Fitting an antibody to a charged surface with hydrophobic patches

A site that mixes charged and hydrophobic side chains poses a double problem: covering its nonpolar surface is favorable, but stripping water from the neighboring charges is costly. The target here, a DUF6504 domain-containing protein from Micrococcales, presented such a site, with arginines, acidic residues and hydrophobic residues spread over strands and loops. The binder was an antibody Fv. All complexes were modeled, so both structures and binding outcomes are predictions rather than measurements.

Target sequence, possibly one domain of the protein: MRRCAEAVEVRTVQEIGAERPDAFVWRGRLYVVCEVVDRWFRRHPWWRHVTEDDGLAWETGADETVWRVEARAGRHQPMGVFDLVAPPAGVAAGWQLDRVLD

Starting design: VH: QVQLQQSGPRLVRPSQTLSLTCAISGDSITRASVDWSWIRQSPSRGLEWLGRTYYNSQWYNDYAVSVKSRITVNPDTSRNQFTLQLNSVTPEDTALYYCARENVIVKRPTKVFDYWGQGTLVTVSS VL: QSALTQPASVSGSPGQSITISCTGTSSNVRGFGGVSWYQQHPDKAPKVLLYEYSKRASGVSSRFSGSKSGNTASLTISGLQAEDQADYHCSSFGRHLTWVFGGGTKLTVL

Numbering runs sequentially along each chain and follows no antibody scheme. Each variant was made from the running best and compared with it.

Light-chain Leu97Glu replaced a CDR-L3 leucine that rested against target Val32 and the stretch from Arg72 to Arg75. Predicted affinity held steady, and the starting design stayed. Glutamate kept only Val32 and Gly74, though its charge may have offered some compensation near the target's arginines.

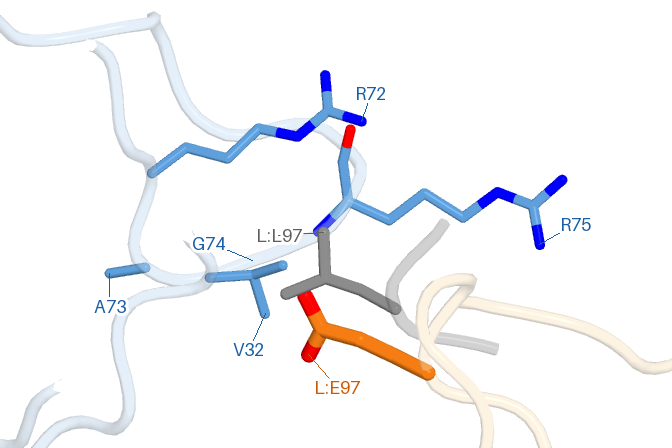
Light-chain Leu97Glu beside target Val32 and Arg72 to Arg75, with the old side chain gray, the new one orange and target residues blue. In every panel, a dashed line is a polar contact in that particular model; the discussion ignores those that don't recur across predictions.

Heavy-chain Ser33Gly removed a CDR-H1 side chain that touched target Gly28. The variant came out level in the prediction and was set aside. Glycine only grazed target Gly28 and Arg29, suggesting that serine had contributed little.

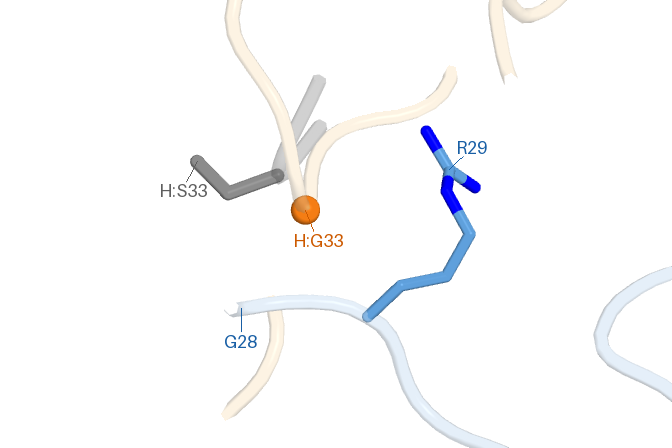
Heavy-chain Ser33Gly with target Gly28 and Arg29.

Light-chain His96Asp changed a CDR-L3 residue whose backbone hydrogen-bonded to target Arg75. Predicted affinity rose, and this became the running best. Aspartate preserved the backbone bond and added a salt bridge to Arg75, the likely source of the gain. Light-chain Phe32 also acquired a backbone hydrogen bond to target Arg11.

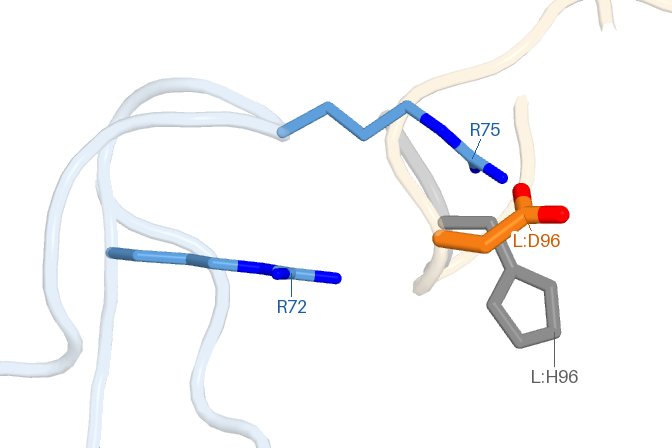
Light-chain His96Asp with target Arg72 and Arg75.

Heavy-chain Ala32Trp enlarged a CDR-H1 residue that made a backbone hydrogen bond to target Arg29. The result was a tie in silico, so alanine stayed. Tryptophan lay against target Arg27 and Arg29, but heavy-chain Tyr54 and Asn56 lost their contact with Arg29, perhaps an even trade.

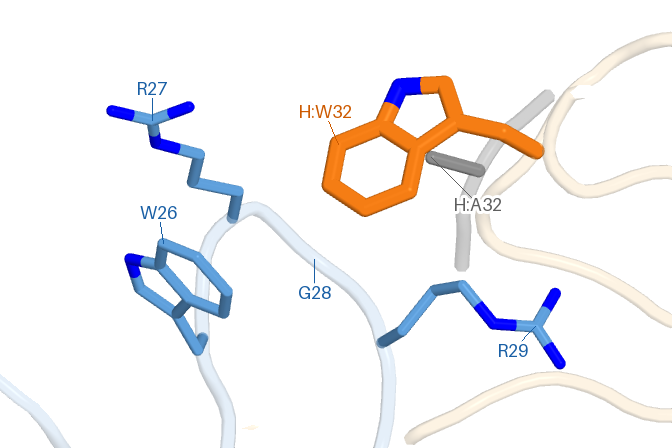
Heavy-chain Ala32Trp with target Trp26 to Arg29.

Heavy-chain Tyr55Lys + light-chain Leu97Met altered a CDR-H2 tyrosine that brushed target Arg29 and the leucine covering target Val32 and Arg72 to Arg75. Predicted affinity was about the same, and neither mutation was kept. Lysine remained peripheral, while methionine retained the leucine's partners except Arg72, consistent with their similar size and hydrophobicity.

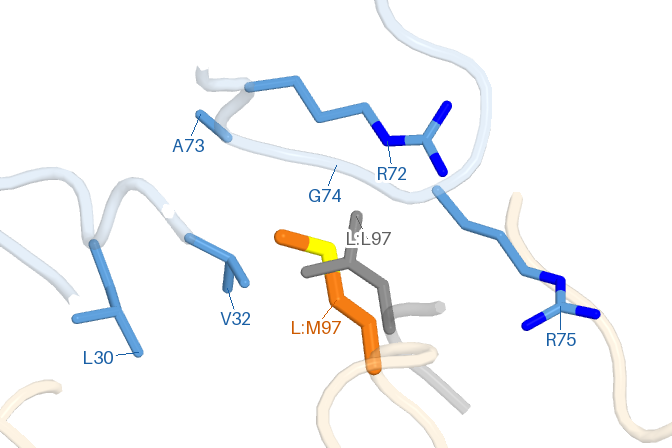
Light-chain Leu97Met with target Leu30, Val32 and Arg72 to Arg75.

Light-chain Leu97Gly removed the side chain from that same patch. The variant came out far behind in the prediction and was dropped. No reliable pose emerged, so its contacts could not be read. Glycine probably left the patch uncovered and may also have loosened the loop.

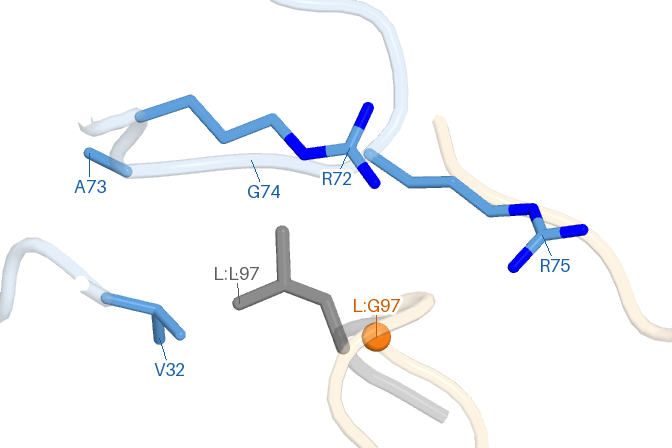
Light-chain Leu97Gly, laid onto the earlier design's pose, with target Val32 and Arg72 to Arg75.

Heavy-chain Asn61Tyr changed a CDR-H2 residue whose backbone hydrogen-bonded to target His76. The prediction hardly moved, and asparagine stayed. Tyrosine made the same bond, as might be expected of a main-chain interaction.

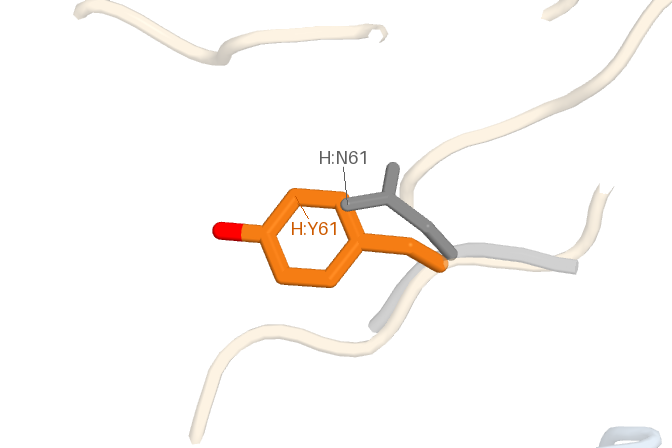
Heavy-chain Asn61Tyr, with no target residue close enough to be drawn.

Light-chain Leu97Phe put an aromatic ring where leucine met target Val32 and Arg72 to Arg75. Predicted affinity rose sharply, and Phe97 joined Asp96 in the running best. Phenylalanine touched the same residues, while heavy-chain Asp62 lost hydrogen bonds to the target backbone, so the contacts alone did not explain the gain. The broad, rigid ring plausibly fitted the patch more closely.

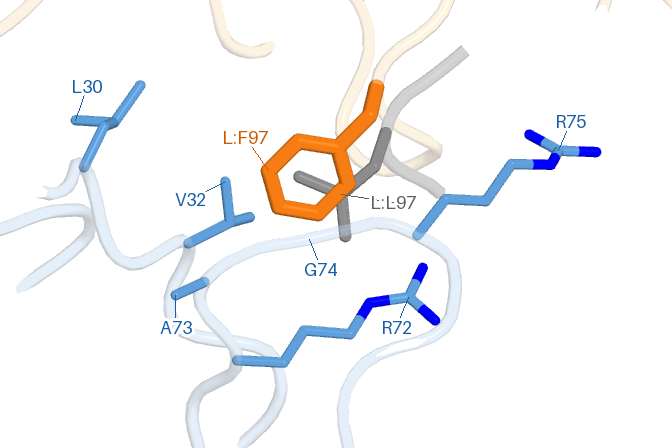
Light-chain Leu97Phe with target Leu30, Val32 and Arg72 to Arg75.

Light-chain Asp96Lys + Phe97Leu exchanged both the aspartate paired with target Arg75 and the ring on the adjoining patch. The variant underperformed heavily in silico and was discarded. Lysine kept the backbone bond but made no salt bridge, and leucine did not reach target Ala73. A positive charge near Arg75 may have hurt, but returning to leucine could have accounted for much of the fall by itself.

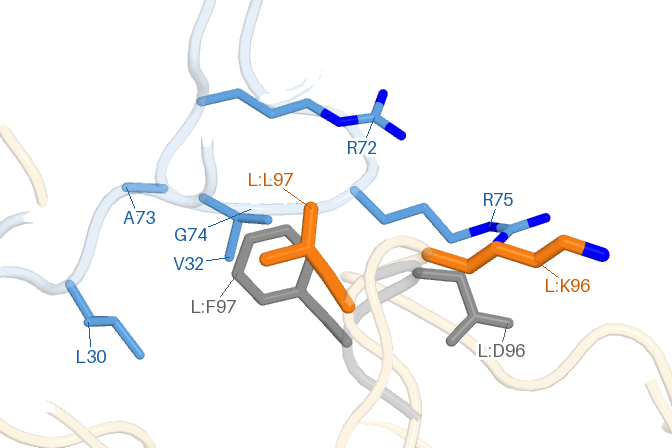
Light-chain Asp96Lys + Phe97Leu with target Leu30, Val32 and Arg72 to Arg75.

Light-chain Arg30Gly removed a CDR-L1 side chain that had no lasting contact with the target. Predicted affinity was essentially unchanged, and arginine stayed. Glycine made no steady contact either, suggesting a position outside the working interface.

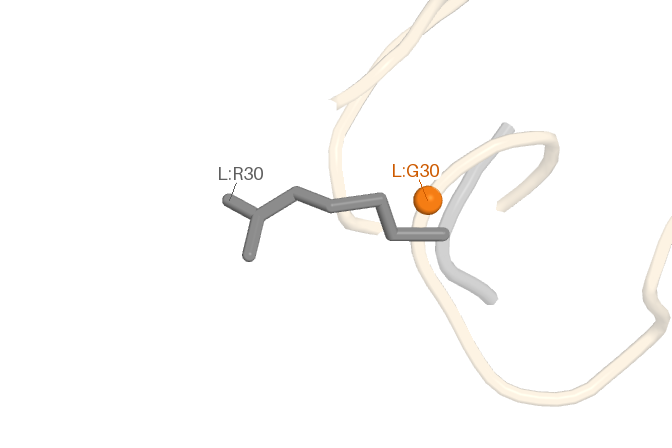
Light-chain Arg30Gly, with no target residue near enough to be drawn.

Heavy-chain Lys111Met + light-chain Arg95Lys changed two basic residues. The CDR-H3 lysine touched target Leu30 and sat near Arg29, while the CDR-L3 arginine paired with target Asp22, lay near Arg20 and contacted Val32, Val33 and Arg72. The variant drew level in silico and was not adopted. Methionine still touched Leu30, and the like-charge encounters disappeared, but so did the Asp22 salt bridge. These effects may have canceled.

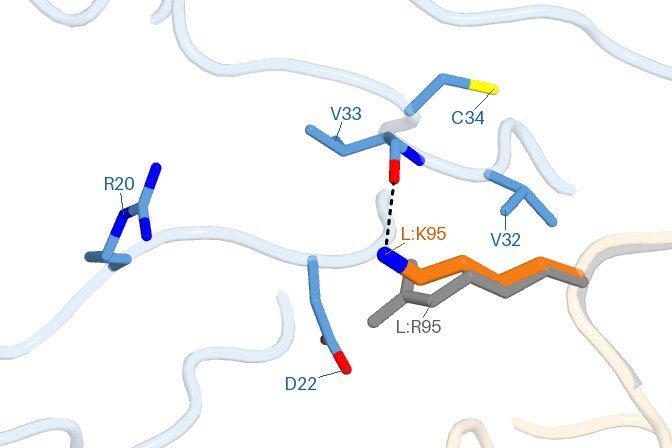
Light-chain Arg95Lys with target Arg20, Asp22 and Val32 to Cys34.

Heavy-chain Val106Ile lengthened a CDR-H3 side chain lying against target Glu9. The prediction showed no real difference, so valine remained. Isoleucine met the same glutamate, and its extra carbon apparently found nothing useful to cover.

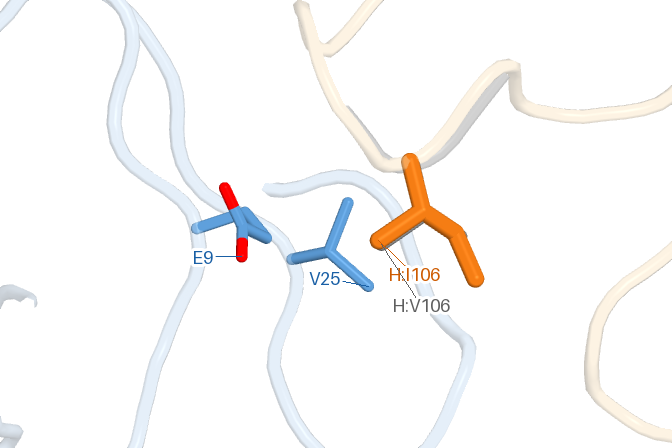
Heavy-chain Val106Ile with target Glu9 and Val25.

Heavy-chain Tyr54Trp + light-chain Phe32Ile replaced two aromatics. The CDR-H2 tyrosine touched target Arg29 and hydrogen-bonded to Gln77, while the CDR-L1 phenylalanine contacted target Arg11, Asp22, Ala23 and Val32. The pair came out ahead in the prediction, and both were carried forward. Tryptophan spread over target Arg29, Ala73, Gly74 and Gln77, isoleucine kept only Val32, and light-chain Phe93 now reached target Leu30. The indole's wider coverage was a plausible benefit, but neither mutation was tested alone.

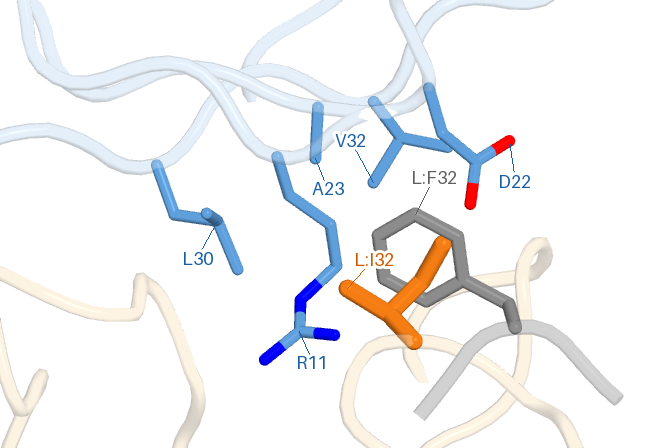
Light-chain Phe32Ile with target Arg11, Asp22, Ala23, Leu30 and Val32.

Light-chain Asp96Tyr put a neutral ring in place of the carboxylate paired with target Arg75. Predicted affinity fell steeply, and aspartate stayed. The backbone bond survived, but the salt bridge vanished, as did heavy-chain contacts with target Arg11, Arg29 and Arg75. Losing the charge pair probably mattered, and the bulky ring may also have disturbed the wider fit.

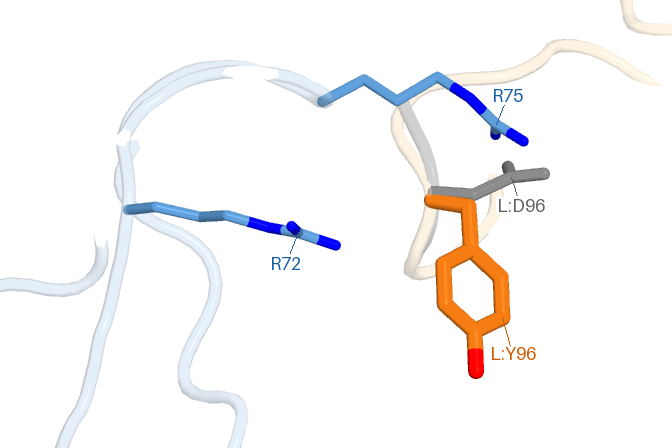
Light-chain Asp96Tyr with target Arg72 and Arg75.

Light-chain Gly33Glu added an acid at a CDR-L1 position that only skimmed target Arg11. It underperformed the running best in silico and was not kept. Glutamate formed no salt bridge with Arg11, and heavy-chain Pro109 lost contact with target Val10. The loop may have needed glycine's small size or backbone freedom.

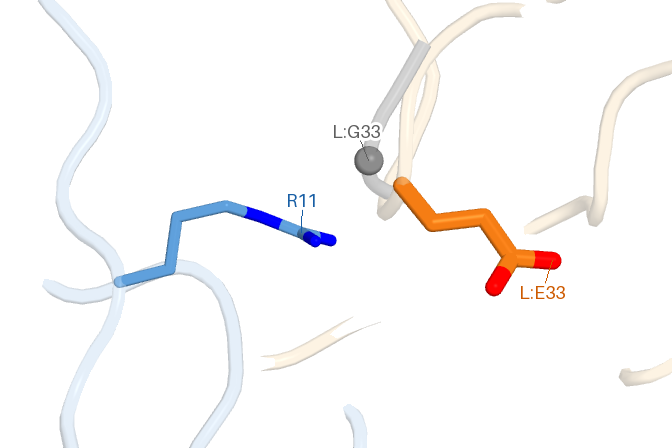
Light-chain Gly33Glu with target Arg11.

Light-chain Phe93Tyr added a hydroxyl to a CDR-L3 ring resting on target Leu30. This variant came out behind in the prediction, leaving phenylalanine in place. Tyrosine still touched Leu30, but despite some new heavy-chain contacts, target Arg75 lost its salt bridge with light-chain Asp96 and its packing against heavy-chain Asp62. Accommodating the hydroxyl may have shifted the loop.

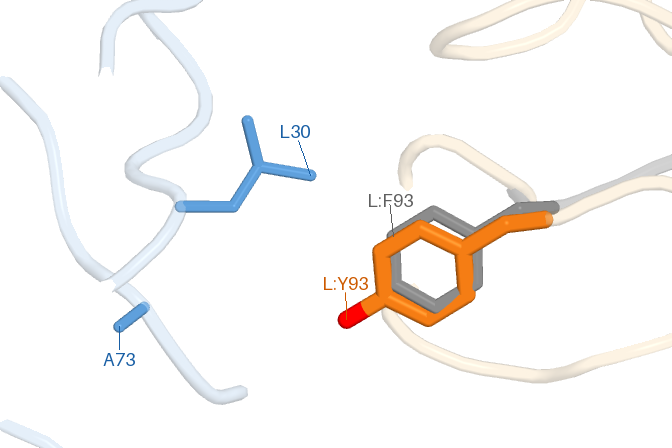
Light-chain Phe93Tyr with target Leu30 and Ala73.

The overall best design carried heavy-chain Tyr54Trp with light-chain Phe32Ile + His96Asp + Leu97Phe. It came out far ahead of the start in the prediction, with a confidently modeled interface.

Final design: VH: QVQLQQSGPRLVRPSQTLSLTCAISGDSITRASVDWSWIRQSPSRGLEWLGRTWYNSQWYNDYAVSVKSRITVNPDTSRNQFTLQLNSVTPEDTALYYCARENVIVKRPTKVFDYWGQGTLVTVSS VL: QSALTQPASVSGSPGQSITISCTGTSSNVRGIGGVSWYQQHPDKAPKVLLYEYSKRASGVSSRFSGSKSGNTASLTISGLQAEDQADYHCSSFGRDFTWVFGGGTKLTVL

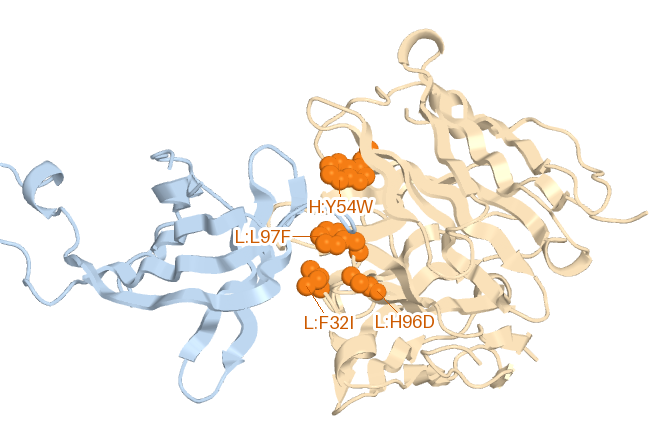
The whole final complex, with the target pale blue, the binder pale orange and the side chains that differ from the start as orange spheres.

Against this target, the predictions most clearly favored an acid and an aromatic ring side by side in CDR-L3. Light-chain position 96 did best with aspartate, which paired with target Arg75. Light-chain position 97 needed a substantial side chain over target Val32 and Arg72 to Arg75: glutamate and methionine each matched leucine, while phenylalanine did far better. Heavy-chain Trp54 and light-chain Ile32 were favored as a pair.

Around them, the model placed heavy-chain Pro109 on the target's hydrophobic strand residues, and paired heavy-chain Asp35 with target Arg29 and light-chain Glu52 with target Arg11, although no variant tested these positions. On the light chain, the predictions argued against glycine at 97, tyrosine at 96, lysine at 96 combined with leucine at 97, glutamate in place of Gly33, and a hydroxyl on Phe93.